Design review of a minibinder against acetylcholine receptor subunit beta-like 1

This site posed a problem of mixed chemistry: a binder had to cover aromatic and aliphatic side chains on the target's strands while accommodating both acidic and basic groups in nearby loops. The target was acetylcholine receptor subunit beta-like 1 from Folsomia candida, and the binder was a helical protein of 91 residues. Every structure and binding effect described here was computed, not measured.

Target sequence: MKFILCAVTLAILAAYSKAELDPEIPKKWKTREDAGVAVRDKLFEKLFATYKPENYAENSTVKVGVSLLDVSFDADNDIMNTNVWIRMLWKDNRLTWDEAEFPVGVLRIPADKVWKPDITLYNGVKPNMECFETNVIVYPNGMVLWVPPCHLQTYCNLTLNHGAYEEQICTLKFGSWTFDGFTMGLELYNNKNNTLVDVEDYFNRKWEVTQNTAVREEKFYDCCVEPYFNILFTLRFQRKPEGGATCKKH

Starting binder: MSLFDIDPEDFDVEEFVDKVRENPELKEAFKIAFNLMQDSALFRGGDSEGLSEEEEEAMKELKKEFPGILVIFFKIFQYLGDNPDLLDLLR

A model of the two together, with the target as the first chain:
Amino acid sequence: MKFILCAVTLAILAAYSKAELDPEIPKKWKTREDAGVAVRDKLFEKLFATYKPENYAENSTVKVGVSLLDVSFDADNDIMNTNVWIRMLWKDNRLTWDEAEFPVGVLRIPADKVWKPDITLYNGVKPNMECFETNVIVYPNGMVLWVPPCHLQTYCNLTLNHGAYEEQICTLKFGSWTFDGFTMGLELYNNKNNTLVDVEDYFNRKWEVTQNTAVREEKFYDCCVEPYFNILFTLRFQRKPEGGATCKKH
Amino acid sequence: MSLFDIDPEDFDVEEFVDKVRENPELKEAFKIAFNLMQDSALFRGGDSEGLSEEEEEAMKELKKEFPGILVIFFKIFQYLGDNPDLLDLLR
Repeated sequence: MKFILCAVTLAILAAYSKAELDPEIPKKWKTREDAGVAVRDKLFEKLFATYKPENYAENSTVKVGVSLLDVSFDADNDIMNTNVWIRMLWKDNRLTWDEAEFPVGVLRIPADKVWKPDITLYNGVKPNMECFETNVIVYPNGMVLWVPPCHLQTYCNLTLNHGAYEEQICTLKFGSWTFDGFTMGLELYNNKNNTLVDVEDYFNRKWEVTQNTAVREEKFYDCCVEPYFNILFTLRFQRKPEGGATCKKH
Repeated sequence: MSLFDIDPEDFDVEEFVDKVRENPELKEAFKIAFNLMQDSALFRGGDSEGLSEEEEEAMKELKKEFPGILVIFFKIFQYLGDNPDLLDLLR
């Protein structure tokens, strides 16, 4: 049914034109929060009675994925700007429960209440990623899913040619800043055998994504016996013809 | 539809947020839409544990008719993150 589509559309159009919302739209949407509030409150109290978010999840492997929404390039400074969802999935064994005792399939928790991996953008312009801190999702088996929207600025050697079409090849490199590979594992997030940057919701009138690769790298340094893992995404962008024409030759 | 062919680069986030704040009905619709978009990002790729079938279908149709909608919502996320006094729009 189209009630949610109508509400979002009306909210955007009403903001531009001050149109009133259809009074039936809110009445046809049930919030997910109508079910099991008392059970969820008891579960939350049980899980967090002694939980300390400053203590890392032991024996955890973090799976990292990226969903790309938009790109822009600052050619004067060799910077690629990207708007992304960064998908992070890990296991925290302190956050488990028995569904027979607490019939709750998922629990939505403010991100500051749980330990989060220190996934860092290694080729970022700034030391910290600029992310909106969304809730985390916790499953009964202790899996934690966190998908914050982030604005990333990364260094990229941009091509400044004056041809009819321009091409940019840039990378996003992620890893834990403080944990070695013995303490925290790092893997690509795998969605139905797809570990690439997710471009399904990508929208940009100037740039088309034409190549997309993802690799997990393992590195050793002379100082140390520990491996260090990182995730390297490589994206190729081709400039679209001006005027909004579809590109049929490429 | 051409009505939904808004270029996200032309979207004035500050003007949009100001208009939502002025109208309680828009504010309520915005909270619903914001939560849906956040959940859509969490359950992307066919993992629908948090979305109903009806919500998934609606999101598919919205993205088809308004392909820049998630970019617009990302700009709103960024603006709210930069202006914490406005976070009551989410509650």

With Lys19Arg + Ser40Tyr, the binder was expected to bind far more tightly than the starting design. Lys19 had hydrogen-bonded to the target's backbone at Ala15 and Tyr16, whereas the arginine found no steady partner. Ser40 had lacked one, but the tyrosine packed against target Asp201 and hydrogen-bonded to it. A ring long enough to bring a hydroxyl to that acid was the likelier benefit, though neither change was tested alone. Both were kept.

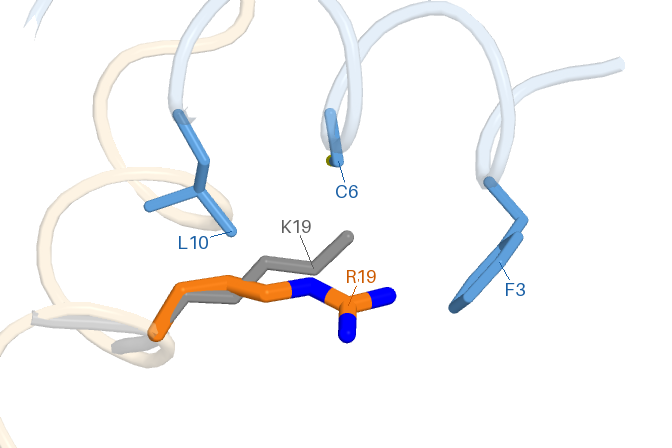
Lys19Arg near target Phe3, Cys6 and Leu10, with the old binder laid onto the new pose, the old side chain gray, the new orange and the target's residues blue. Each close-up shows one of several predicted models, with close polar atoms joined by dashes; a bond that most other predictions lack is treated as absent in the text.

The mutant bearing Arg19Gln + Leu87Arg was predicted to underperform the best design so far. Gln19 gained contact with target Leu5, and Arg87, like the leucine, lay against target Phe132. Placing a charge on that hydrophobic ring may have been the cost.

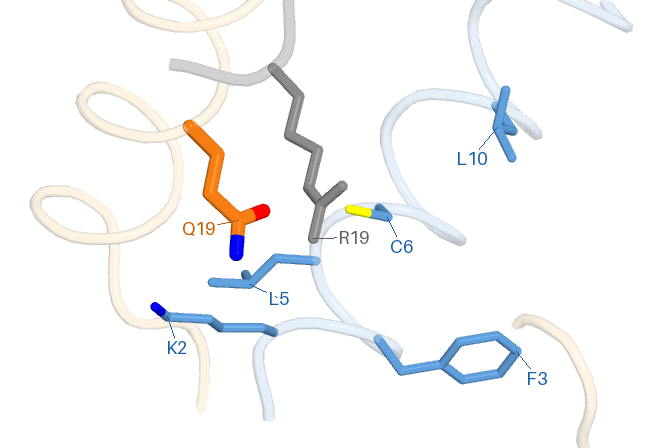
Arg19Gln near target Phe3, Leu5 and Cys6.

With Pro8Leu + Asp39Asn + Ser52Glu present, the modelled hold on the target loosened greatly. Leu8 still met target Phe203 and Glu52 gained a salt bridge to target Arg32, but Asp39's salt bridge to target Arg108 became a hydrogen bond, and the pose shifted. Neutralizing an acid beside these arginines plausibly contributed.

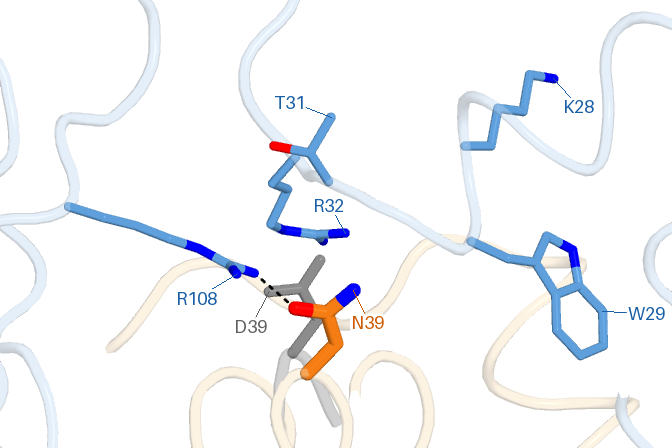
Asp39Asn near target Arg32 and Arg108.

Swapped into the best design so far, Phe4Asp + Arg44Phe severely impaired predicted binding. Position 4, previously without a steady partner, gained a backbone hydrogen bond to target Arg205. Arg44 had formed salt bridges with target Asp198, Glu200 and Asp201; phenylalanine offered only a backbone hydrogen bond to target Arg87, and the binder moved. Leaving that acidic cluster without the arginine was the likely cause.

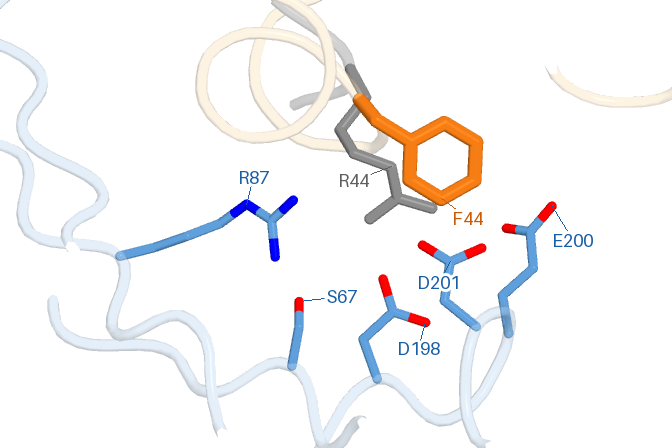
Arg44Phe near target Arg87, Asp198, Glu200 and Asp201.

With Val20Ile + Glu55Arg, the binder was expected to bind less tightly. Ile20 merely grazed target Thr9. Position 55 stayed against target Trp29 but lost its salt bridge to target Arg32 as the pose shifted, suggesting that the charge reversal was unwelcome.

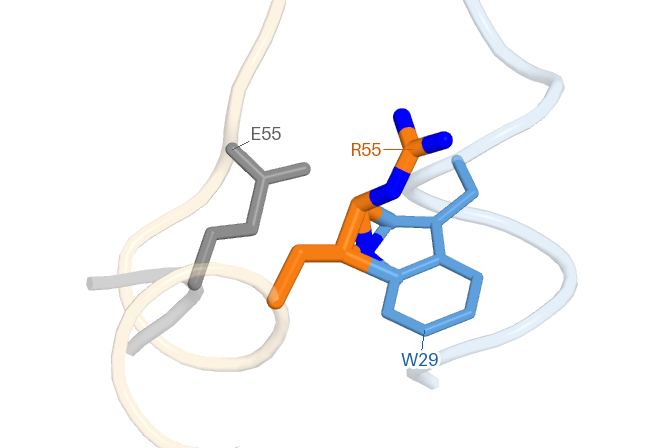
Glu55Arg near target Trp29, with the old binder laid onto the new pose.

The mutant bearing Leu26Ile + Leu70Arg fell far behind the best design so far in the predictions. Position 26 remained marginal, brushing target Ala11 instead of Ala14. Arg70 kept the leucine's packing against target Asp201 and added a salt bridge, so the contacts did not explain the loss. Partly burying a charge might have cost more than the pairing returned.

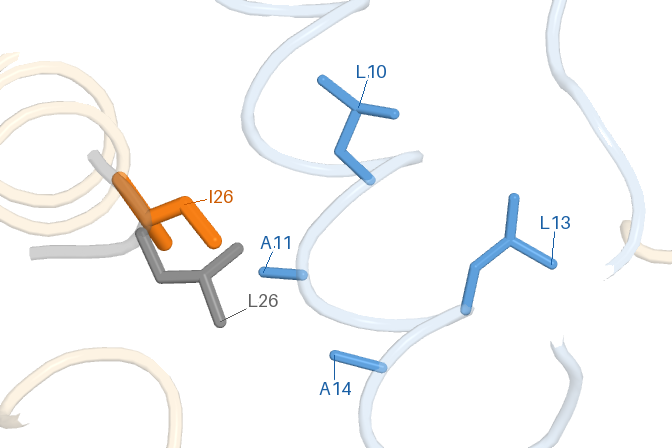
Leu26Ile near target Ala11 and Ala14.

Once Phe30Met + Ile32Val + Leu70Gln were in place, the computed hold loosened. Position 30 still had no steady partner, Val32 just reached target Pro26, and Gln70 stayed against target Asp201. Elsewhere, binder Asp47 lost its hydrogen bond to target Tyr189 and binder Gln78 left target His151. All three changes reduced hydrophobicity or bulk, so the cause was hard to locate.

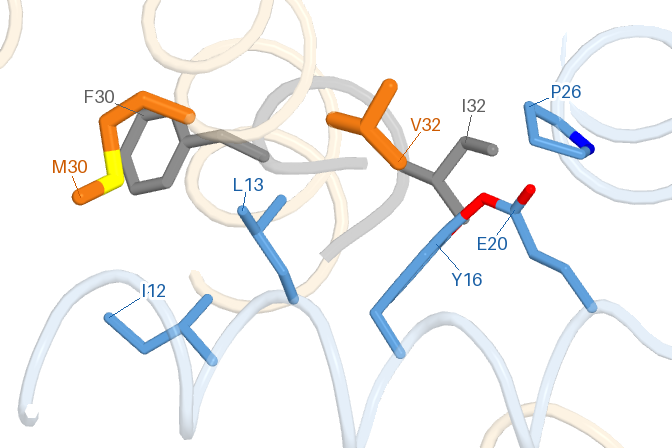
Ile32Val + Phe30Met near target Leu13, Tyr16 and Pro26.

Introduced together, Gly45Ser + Glu56Ile + Ala58Gly boosted predicted binding. Gly45 had only skimmed the target; serine packed against target Arg87, hydrogen-bonded to it and made a backbone hydrogen bond to target Tyr189. Positions 56 and 58 gave up faint contacts with target Lys192 and Trp29, and in the shifted pose binder Tyr40 reached target Trp85. A small hydroxyl seemed to suit this polar spot, although its effect was not isolated. All three changes were carried forward.

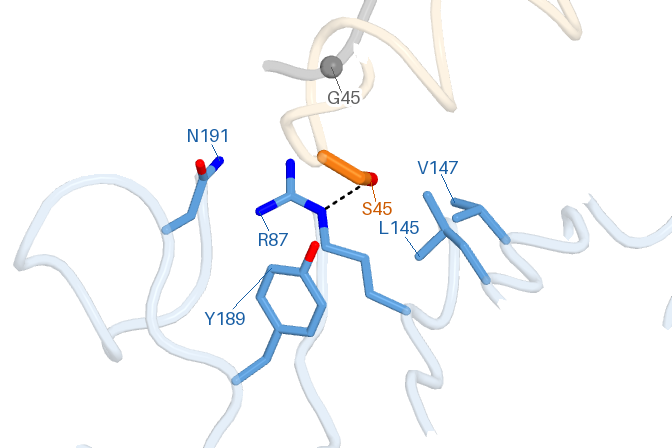
Gly45Ser near target Arg87, Tyr189 and Asn191.

With Asn23Val + Ala33Gly + Lys63Glu, the binder was expected to bind far less tightly. No reliable pose emerged, so the new contacts were unknown. Asn23 and Ala33 had lacked steady partners, while Lys63 had formed a salt bridge with target Asp201. Glutamate could have repelled that acid, and glycine could have weakened the binder's second helix.

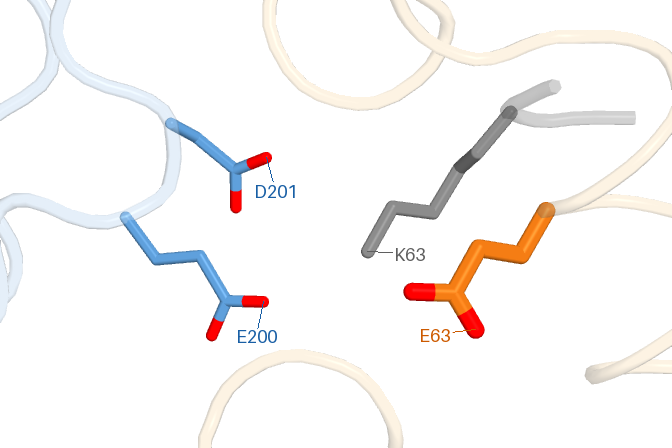
Lys63Glu near target Glu200 and Asp201.

The mutant bearing Phe4Thr + Ile69Met was predicted to perform about like the best design so far. Position 4 traded packing on target Thr9 for a backbone hydrogen bond to target Arg205, and Met69 settled against target Val8, which isoleucine had only grazed. Either these contacts mattered little or their effects cancelled, and the changes were not kept.

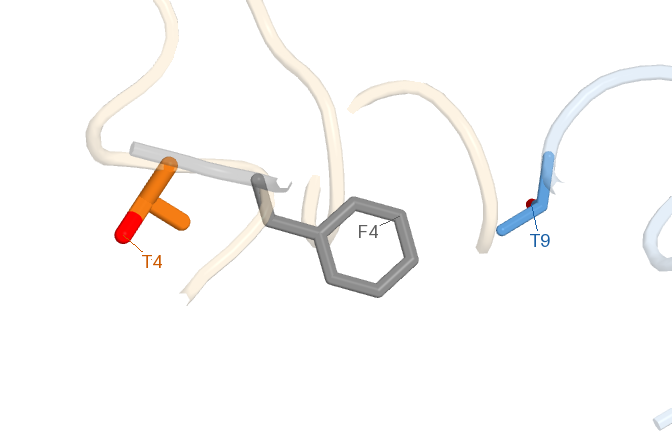
Phe4Thr near target Thr9.

With Met37Val + Leu62Ala present, the modelled hold stayed about the same. Val37 sat more fully against target Trp85 than methionine had, while Ala62 lost the leucine's faint contact with target Thr9. Neither long side chain appeared essential, and the design was left as it was.

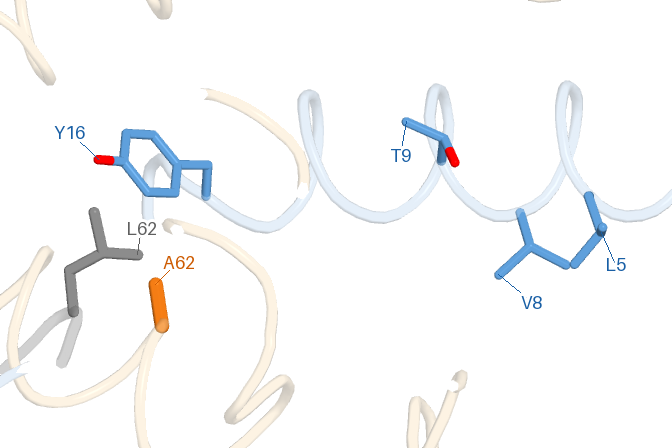
Leu62Ala near target Leu5, Val8 and Thr9.

Swapped in, Glu25Asn + Leu51Tyr impaired predicted binding. Asn25 brushed target Leu21 and Pro23, where glutamate had had no steady partner, and Tyr51 lost the leucine's light touch on target Arg32. Binder Glu49 also left target Val106, but these small differences offered no clear explanation.

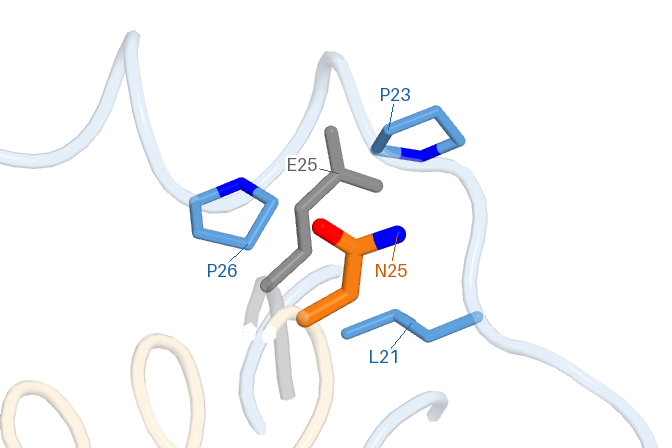
Glu25Asn near target Leu21, Pro23 and Pro26.

With Phe11Ile + Asn23Phe, the binder was expected to bind less tightly. Neither position engaged the target steadily before or after, so any cause may have lain in the binder's own loops.

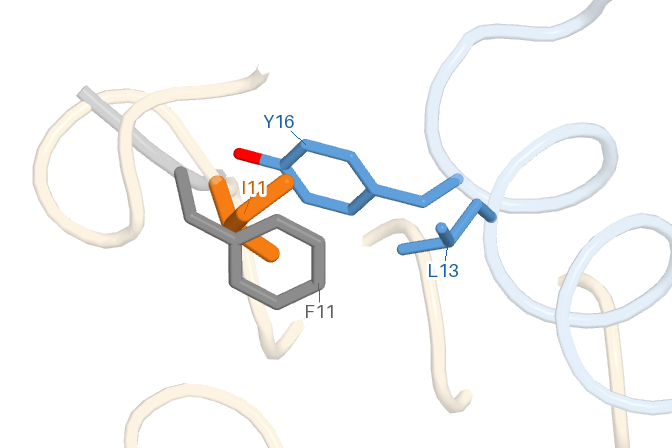
Phe11Ile near target Leu13 and Tyr16.

The mutant bearing Asn23Pro + Leu62Gln trailed the best design so far in the predictions. Gln62 turned a faint contact with target Thr9 into a hydrogen bond, while position 23 remained unengaged. Proline may have strained that loop, or a polar group may have suited position 62 poorly.

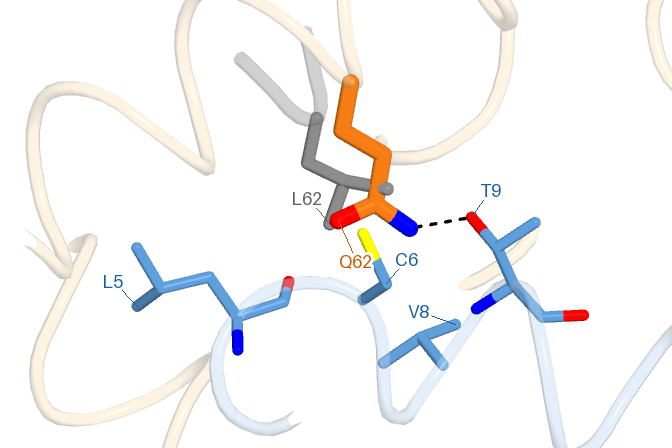
Leu62Gln near target Leu5, Val8 and Thr9.

Once Glu28Phe + Leu70Met were in place, the computed hold loosened. Phe28 gained packing against target Pro26 and Trp29, and Met70 kept the leucine's contacts with target Trp85 and Asp201, though binder Gln78 left target His151. Arginine, glutamine and methionine at position 70 had each appeared in a weaker mutant, hinting that leucine's branched, nonpolar shape mattered, although none was tested alone.

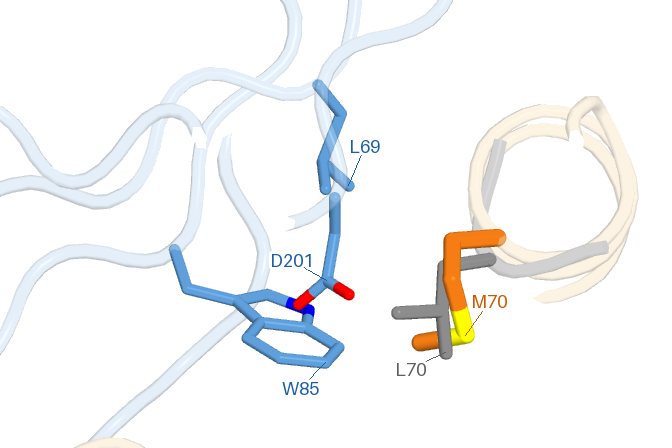
Leu70Met near target Leu69, Trp85 and Asp201.

Swapped into the best design so far, Asn23Val + Met37Leu reduced predicted binding. Position 23 again had no steady partner, and Leu37 grazed target Trp85 as methionine had. Binder Asp5 lost a backbone hydrogen bond to target Arg205. Every mutant replacing Asn23 had fared worse, possibly because asparagine supported the loop's shape, but other changes always accompanied it.

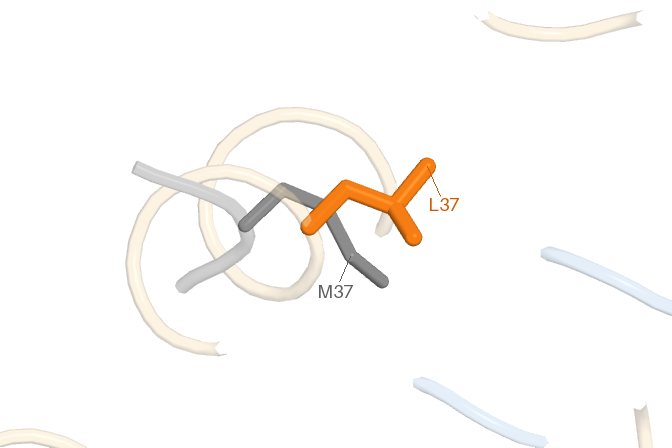
Met37Leu, with no target residue close enough to be drawn.

With Phe74Met + Gln78Met, the binder was expected to bind more tightly. Met74 kept the phenylalanine's contacts with target Leu69, Asn83, Pro149 and Cys150, but not His151. Met78 covered that histidine, as glutamine had, and also reached target Pro149 and Cys150 in a shifted pose. Flexible, nonpolar side chains a helical turn apart may have fitted this strand surface better as a pair. Both were kept.

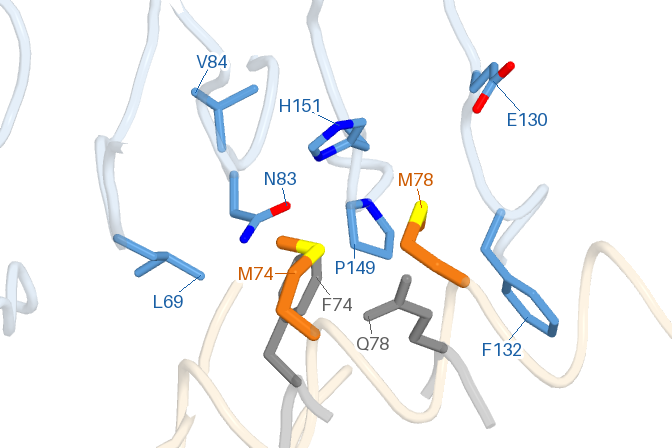
Phe74Met + Gln78Met near target Leu69, Asn83, Pro149 and His151.

The best design overall carried Lys19Arg + Ser40Tyr + Gly45Ser + Glu56Ile + Ala58Gly + Phe74Met + Gln78Met. It was predicted to bind far better than the starting design, with a confidently modelled interface.

Final binder: MSLFDIDPEDFDVEEFVDRVRENPELKEAFKIAFNLMQDYALFRSGDSEGLSEEEIEGMKELKKEFPGILVIFMKIFMYLGDNPDLLDLLR

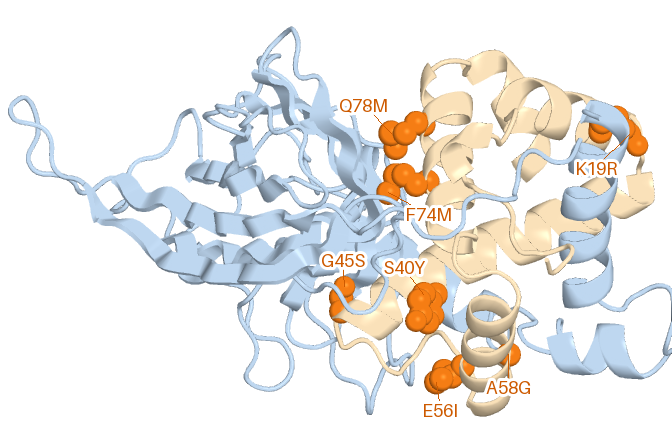
The final complex, with the target pale blue, the binder pale orange and the side chains that differ from the start as orange spheres.

The predictions favored an interface carried mainly by the binder's second and fourth helices, though individual preferences were inferred from combined changes. On the hydrophobic side, they favored leucine at binder position 70 against target Trp85, and methionines at 74 and 78 over target Pro149 and Cys150. Binder Leu42, against target Ile137, Leu145 and Val147, and binder Phe34 and Phe77, against target Phe132, added packing but were never varied.

On the polar side, they favored binder Arg44 and Lys63 facing the target's acidic loop around Asp201, with binder Tyr40 hydrogen-bonding there. Binder Asp39 and Glu55 supplied acids for the target's basic patch of Arg32 and Arg108, and binder Ser45 offered a small hydroxyl to target Arg87. The predictions argued against removing or reversing those charges, replacing binder Leu70 or Asn23, putting a charge against target Phe132, and assuming that an added salt bridge or peripheral contact would by itself improve a design.